Q: This site mixes exposed strand backbone, hydrophobic patches and several arginines, so a binder has to reconcile hydrogen bonding, nonpolar packing and charge. How does a nanobody manage that on the PUA domain of glutamate 5-kinase from Aliivibrio fischeri?

The target sequence is KGSIVIDEGAVNAVQQKGSSLLSKGITEVSGHFVRGGVAKIVNTKGELIARGISRYSSDDLSKILGKHSQDIYAVLGYE

The starting nanobody is QVQLQESGGGLVQAGGSLRLSCTTSGRTSSIDLLSWFRQAPGEEREFVGAIDWGGGGTDYADSVKGRFTISRDNAKNTFYLQMNSLKTEDTAVYYCAAVSGDIVVNLDDLAYWGQGTQVTVSS

Predicted complex (target, then binder):
């Protein structure tokens, strides 16, 4: 239902066992997904890298792209 | 690392109720969100619902909204899925998955999943 676009450096991290994404590796959010739901993880060319469980909804994740983790509460009203 | 173990599954008649547990251990203080998924034979894993520890609340799939409730017992490091008004369509293996420390976790990485518990709803 939605996609999370990640940069080249983050692709390697996602493909390693036990690895996950931090916000700085995410460049774009598209489509629609709820928190705790599944989104496609794609590279900048749109190629599917993995499927992921997102802590944030697509709307909330879009608001925090590019933010430092300590600024998330100020933007969302929760962390 | 966080370890997850589902329990509480079983055989139940349609219209009945069942409570599943997801017991967490390890670095449980870092859990930010817990999701419940289910998988019927031959199907993809389907989102059921999620609870965000950080105050974001709960969300449910439309197919279970009003019938299923997610809750947490902080003292027991356990999350619950209360399933009421069960239907034969709810028959599946139920899984819990945790998000901790990061924003997105790879769905295909078994380290983020429990082992599953079978729920069978008979007519």
């Amino acid at each position: 239902k939605g996609s999370i676009v990640i940069d080249e450096g983050a692709v390697n991290a996602v493909q390693q066992k036990g690895s996950s994404l931090l916000s700085k590796g995410i460049t774009e959010v598209s489509g629609h997904f709820v928190r705790g739901g599944v989104a496609k993880i794609v590279n900048t060319k749109g190629e599917l890298i993995a499927r992921g469980i997102s802590r944030y909804s697509s709307d909330d994740l879009s608001k925090i792209l590019g933010k430092h983790s300590q600024d998330i509460y100020a933007v969302l009203g929760y962390e | 690392q966080v370890q997850l173990q589902e329990s509480g599954g079983g055989l139940v008649q349609a219209g009945g109720s069942l409570r599943l547990s997801c017991t967490t251990s390890g670095r449980t203080s870092s859990i930010d969100l817990l999701s419940w998924f289910r998988q019927a034979p031959g199907e993809e894993r389907e989102f059921v619902g999620a609870i965000d520890w950080g105050g974001g609340g709960t969300d449910y799939a439309d197919s279970v909204k009003g019938r299923f409730t997610i809750s947490r017992d902080n003292a027991k490091n356990t999350f619950y899925l209360q399933m009421n008004s069960l239907k034969t369509e709810d028959t599946a293996v139920y899984y819990c998955a945790a998000v901790s420390g990061d924003i997105v976790v790879n769905l295909d990485d078994l380290a983020y999943w429990g082992q599953g518990t079978q729920v069978t709803v008979s007519s």

A: Initially, CDR3 pairs with target backbone at Leu21, Arg51, Ile53 and Arg55, while framework phenylalanines cover the target's surface around Gly36 and Val38. Numbering is sequential along each chain, and residues belong to the nanobody unless assigned to the target. All structures and binding effects here are computed predictions, not laboratory measurements.

Q: What comes of glutamine in place of Asp52 with tryptophan in place of Val105?

A: The pair underperforms in silico, so the starting design remains the template, the basis for further changes. Gln52 trades a salt bridge with target Arg55 for contacts including a hydrogen bond to target Arg35. Trp105 keeps the backbone bond to target Ile53. Neither change can be blamed alone.

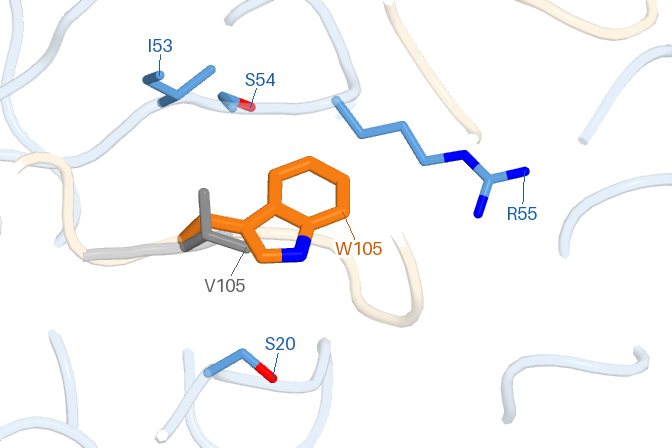
Tryptophan in place of Val105 near target Ile53 and Arg55, with the old side chain gray, the new orange and target residues blue. These views use one predicted model apiece and draw its polar contacts as dashes; a bond that most other predictions lack is treated as absent in the text.

Q: And tryptophan in place of Asp59, proline in place of Ile103, histidine in place of Asn106 and asparagine in place of Leu110?

A: Together they are expected to enhance affinity greatly, and this becomes the template. Trp59 packs against target Val34 and Arg35, giving up a salt bridge to that arginine, which Asp32 and Asp52 now engage. The pose shifts: Pro103 rests on target Ser20, whereas isoleucine lay against target Ser23 and Tyr56. Position 106 leaves target Val14 to pair with target Ile53 backbone, and Val105 now sits against target Ile4 and Leu21. Asn110 hydrogen-bonds to target Gly18 and Ser20, where leucine had no lasting contact. This round alone cannot divide the credit.

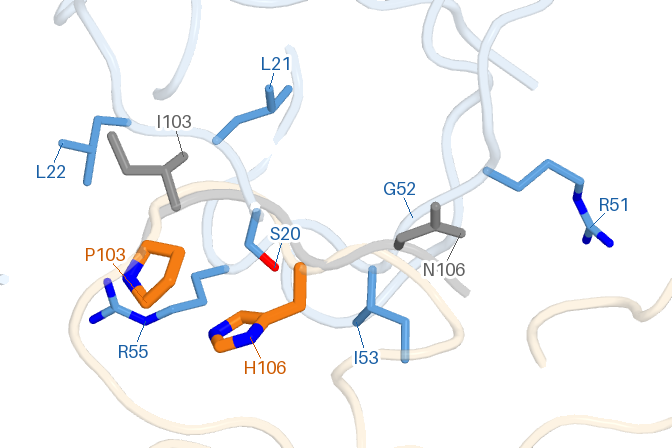
Proline in place of Ile103 and histidine in place of Asn106, with target Ser20, Ile53 and Arg55.

Q: What about proline in place of Gly57 and asparagine in place of Asp108?

A: This design outperforms the template in silico, and both changes carry forward. Position 57 still has no steady contact, and Asn108 meets target Arg51 just as aspartate does, so the contacts leave the gain unexplained.

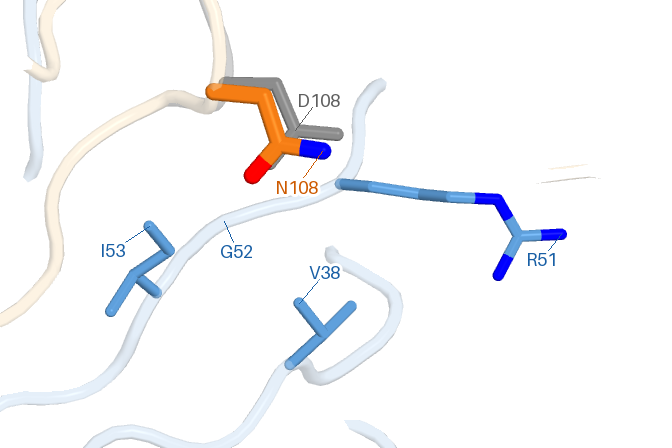
Asparagine in place of Asp108, beside target Arg51.

Q: How does threonine in place of Val105 fare?

A: It is expected to reduce affinity sharply. Valine nestles among target Ile4, Leu21, Gly52 and Ser54; threonine makes only a backbone bond to target Ile53. The two are similar in size, so the hydroxyl probably suits this largely nonpolar pocket poorly.

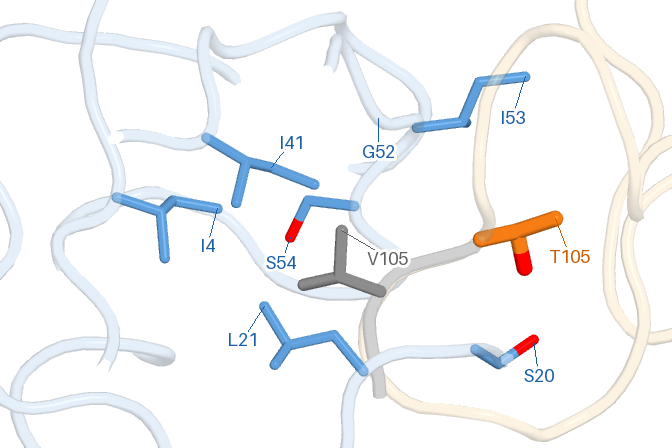
Threonine in place of Val105, with target Ile4, Leu21 and Ile53.

Q: And proline in place of Gly54?

A: That is expected to enhance affinity, and it joins the template. Neither residue contacts the target steadily. Nearby, Asp52 and Trp59 gain contacts with target Arg35 as Asp32 and Leu33 lose theirs. Proline restricts the backbone and may settle CDR2 into a useful shape.

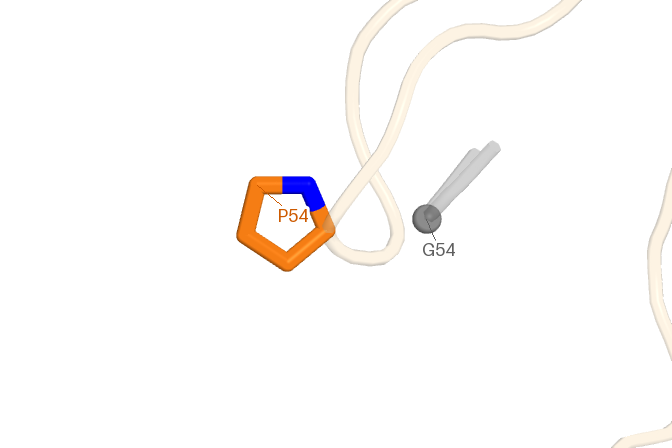
Proline in place of Gly54, with no target residue close enough to show.

Q: What does tryptophan in place of Pro103 do?

A: It underperforms badly in silico. Proline touches target Ser20, while the indole reaches target Tyr56, Leu61, Ile64 and Ile72. However, the nanobody moves and Val104 loses its backbone bond to target Leu21. The added packing apparently cannot repay the disturbed loop.

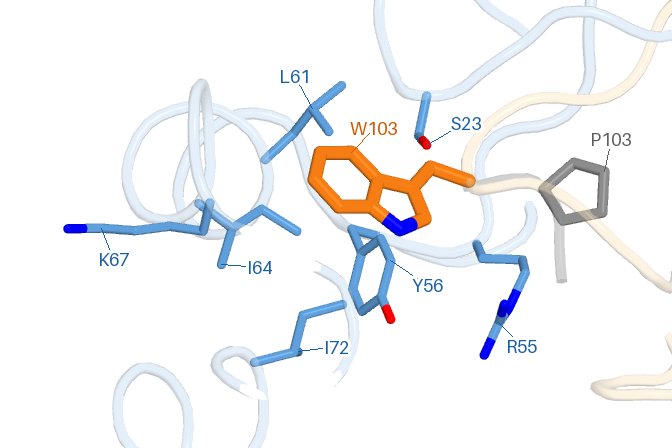
Tryptophan in place of Pro103, with target Tyr56, Leu61 and Ile64.

Q: Suppose we take aspartate in place of Asn108 and glutamine in place of Asn110?

A: A large reduction in affinity is expected. Asp108 retains the contacts with target Arg51, but Gln110 loses the hydrogen bonds to target Gly18 and Ser20 and only grazes that loop. Its extra methylene may misplace the amide, though the changes are not separated.

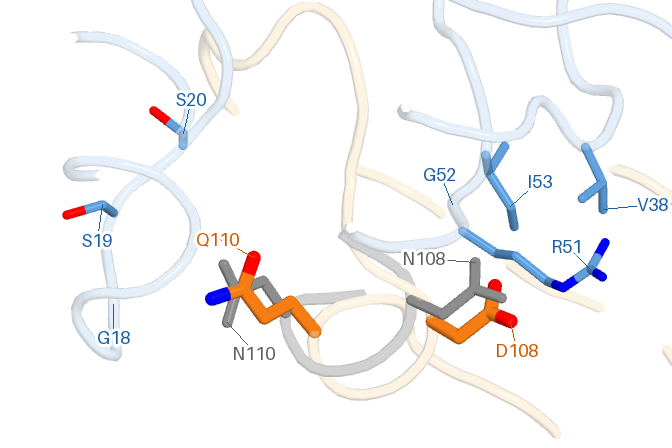
Aspartate in place of Asn108 and glutamine in place of Asn110, with target Gly18, Ser20 and Arg51.

Q: How about aspartate in place of Pro103?

A: In silico it falls far below the template. Aspartate keeps the contact with target Ser20 and adds a hydrogen bond there, but Val105 loses target Ile4 and Phe37 loses target Ile53. Proline's constraint on the loop may matter more than an extra bond.

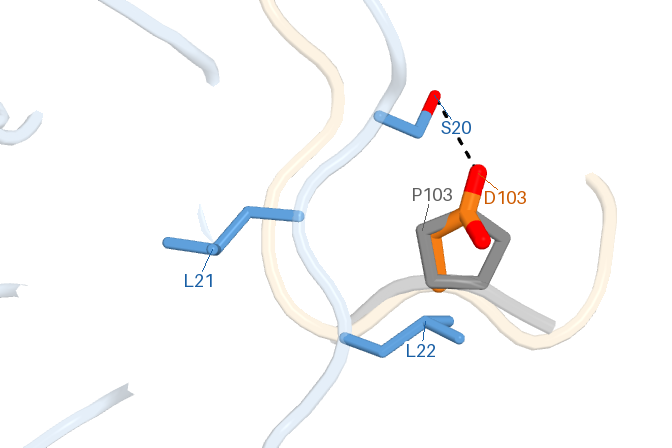
Aspartate in place of Pro103, near target Ser20 and Leu22.

Q: And isoleucine in place of Pro103 with leucine in place of Asn110?

A: Restoring these starting residues is expected to reduce affinity greatly. In a shifted pose, Ile103 leaves target Ser20 for target Ile4 and Leu21, the pocket Val105 fills in the template. Leu110 cannot supply asparagine's side-chain hydrogen bonds and loses steady contact.

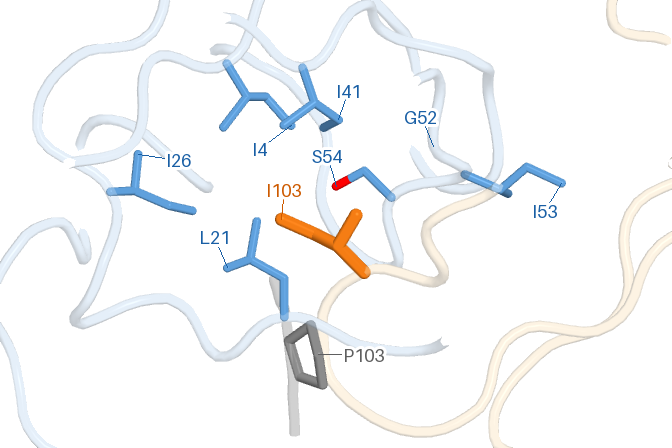
Isoleucine in place of Pro103 near target Ile4 and Leu21, with the old binder overlaid on the new pose.

Q: What happens with tryptophan in place of both Pro103 and His106?

A: The design underperforms by a wide margin in silico. Trp103 again reaches the patch around target Tyr56, and Trp106 abandons the backbone bond to target Ile53 for packing around target Val14 and Ala50. The pose moves and Val104 loses its bond to target Leu21, suggesting that bulk displaces the backbone pairing.

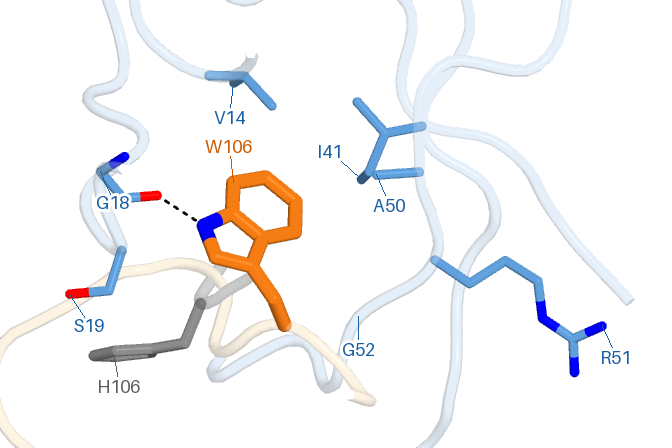
Tryptophan in place of His106 near target Val14 and Ala50, with the old binder overlaid on the new pose.

Q: What of serine in place of Ala50, tryptophan in place of Asp52, tyrosine in place of Trp59 and histidine in place of Leu107?

A: Expected affinity drops steeply. Ser50 gains a hydrogen bond to target Arg35 backbone, but position 59 loses its own, and Trp52 removes the salt bridge to that arginine. His107 keeps a backbone bond to target Ser20 while losing leucine's packing on target Val14. Any of these losses could contribute.

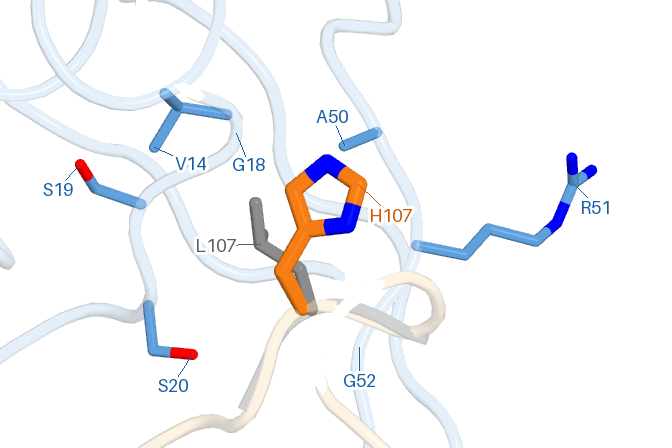
Histidine in place of Leu107, with target Val14, Gly18 and Ala50.

Q: And tryptophan in place of Val105, by itself?

A: It strongly underperforms in silico. The ring lies by target Ser20, Leu22 and Ser69 in an altered pose, without valine's contact with target Ile4 or backbone bond to target Leu21. It is probably too big for the pocket.

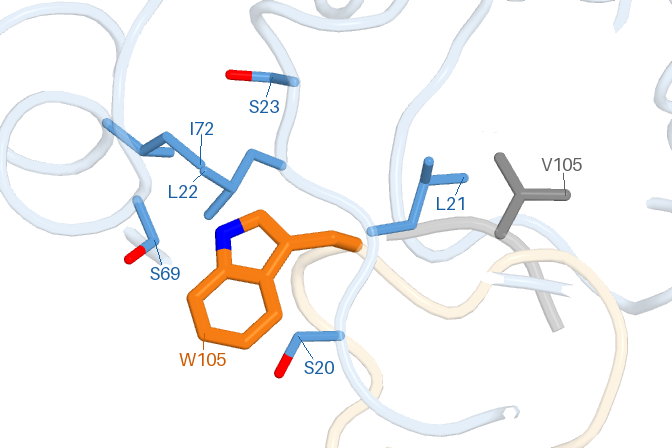
Tryptophan in place of Val105 near target Leu22 and Ser69, with the old binder overlaid on the new pose.

Q: What follows from isoleucine in place of Pro103 plus threonine in place of Val105?

A: This round also underperforms heavily in silico. The prediction settles on no reliable arrangement, so new contacts cannot be assigned to explain it.

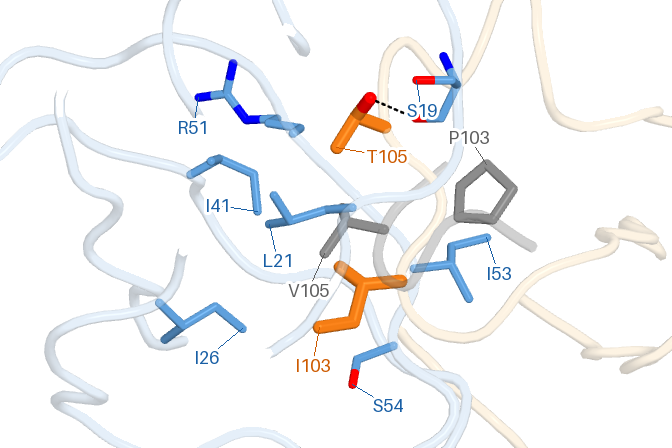
Isoleucine in place of Pro103 and threonine in place of Val105, with target Leu21 and Ile53 and the old binder overlaid on the new pose.

Q: And serine in place of Val105?

A: Much reduced affinity is expected. The pose changes, and serine holds none of valine's contacts. Alongside threonine and tryptophan, this suggests the pocket needs something both compact and nonpolar.

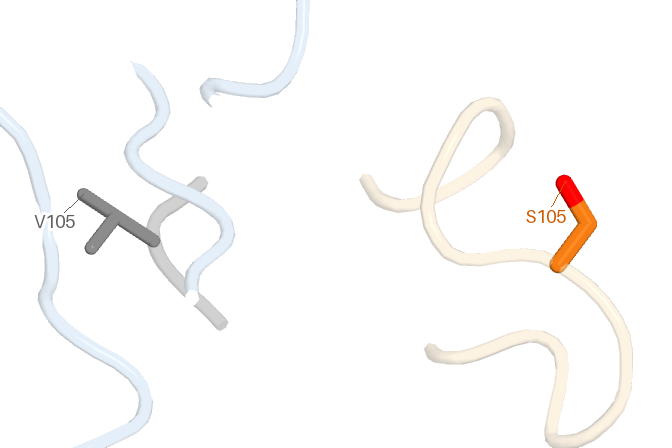
Serine in place of Val105, with the old binder overlaid on the new pose and no target residue close enough to show.

Q: How do aspartate in place of Trp59 and leucine in place of Asn110 perform?

A: They underperform severely in silico. Asp59 only brushes target Arg35 despite its complementary charge, losing tryptophan's packing and hydrogen bond. Leu110 lies against target Gly18, Ser19 and Ser20 without asparagine's hydrogen bonds. Both losses plausibly count.

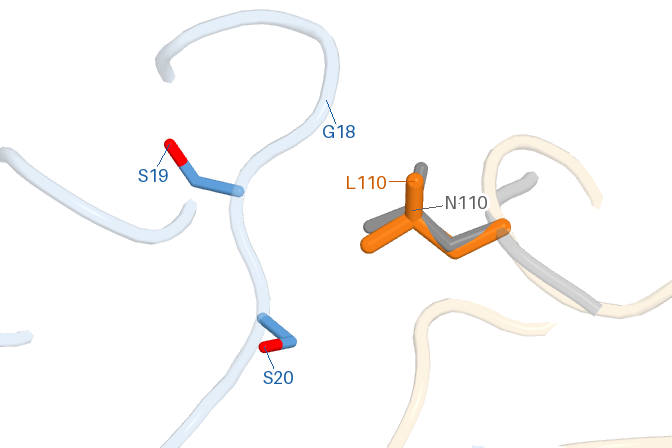
Leucine in place of Asn110, beside target Gly18, Ser19 and Ser20.

Q: What about isoleucine in place of Pro103 alone?

A: That single change is expected to reduce affinity greatly. Ile103 leaves target Ser20 and takes over Val104's backbone bond to target Leu21, packing against target Tyr56 and Leu61. The loop appears to slip by one residue, which proline, lacking a backbone NH to donate, may prevent.

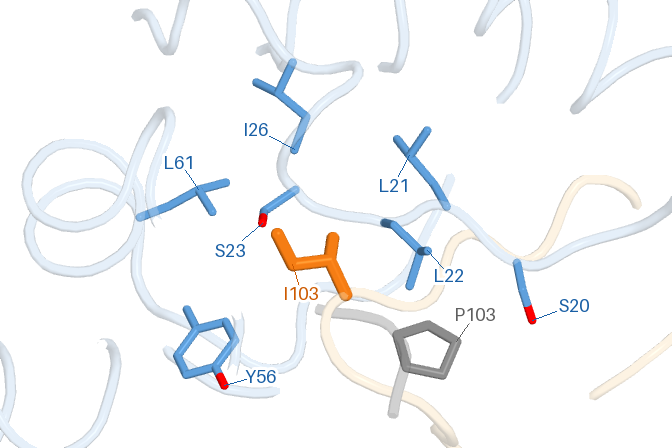
Isoleucine in place of Pro103, with target Leu21, Tyr56 and Leu61.

Q: In CDR1, what does threonine in place of Leu33 do?

A: It underperforms the template by far in silico. Leucine covers target Gly36, whereas threonine merely skims target Arg55, and Ser35 loses its hydrogen bond to that glycine. The longer nonpolar side chain may help seat this edge of the interface.

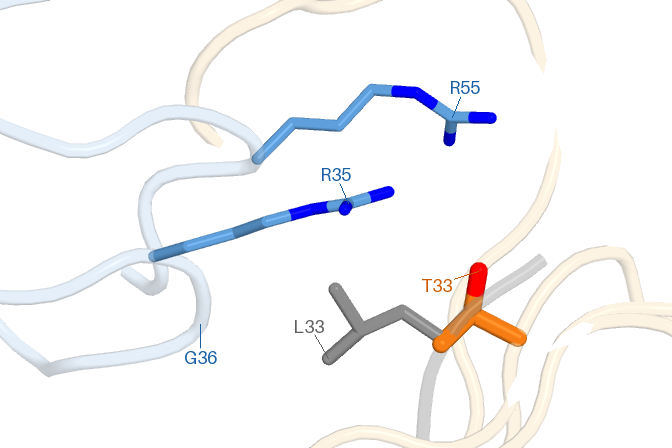
Threonine in place of Leu33, with target Gly36 and Arg55.

Q: And asparagine in place of His106?

A: A steep loss of affinity is predicted. Histidine pairs with target Ile53 backbone and leans on target Arg55; asparagine turns to target Gly18 as the pose shifts. That competing hydrogen bond may draw the loop out of alignment.

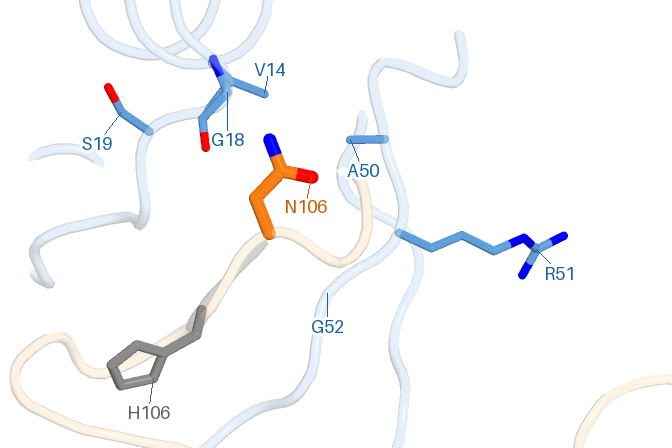
Asparagine in place of His106 near target Gly18, with the old binder overlaid on the new pose.

Q: What about leucine in place of His106?

A: Leucine likewise underperforms greatly in silico. It preserves the backbone bond to target Ile53 but loses the packing on target Arg55, so histidine's ring itself seems to matter.

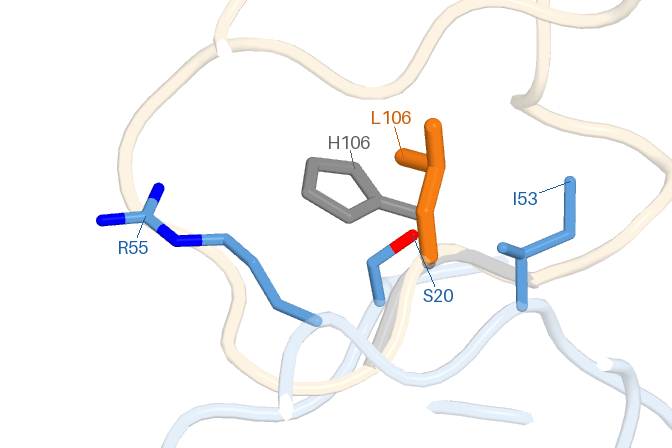
Leucine in place of His106, with target Ile53 and Arg55.

Q: Which design comes out best overall?

A: The template from the fifth round, which far outperforms the start in silico and has a confidently predicted interface. It carries Pro54, Pro57, Trp59, Pro103, His106, Asn108 and Asn110.

Its sequence is QVQLQESGGGLVQAGGSLRLSCTTSGRTSSIDLLSWFRQAPGEEREFVGAIDWPGGPTWYADSVKGRFTISRDNAKNTFYLQMNSLKTEDTAVYYCAAVSGDPVVHLNDNAYWGQGTQVTVSS

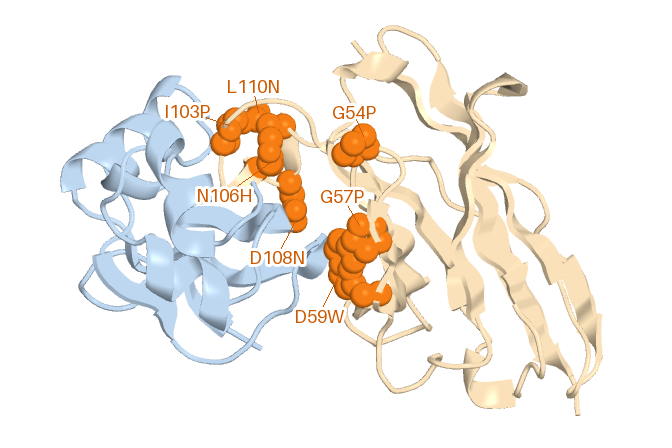
The whole complex, with the target pale blue, the nanobody pale orange and side chains that differ from the start as orange spheres.

Q: So what does this target want from a binder?

A: The predictions favor a precisely aligned CDR3 whose backbone pairs with target Leu21, Arg51, Ile53 and Arg55. That goes with proline at 103, valine at 104 against target Tyr56, compact nonpolar valine at 105, and histidine at 106 against target Arg55. Leucine at 33 is favored over target Gly36, as is proline at 54, away from the interface. With less certainty, since they are only changed in groups, the predictions favor Asp52 and Trp59 around target Arg35, and Leu107 and the short amide of Asn110 beside target Gly18 and Ser20. They disfavor polar or bulky residues at 105, replacing Pro103 or His106, and extra packing bought at the cost of backbone pairing.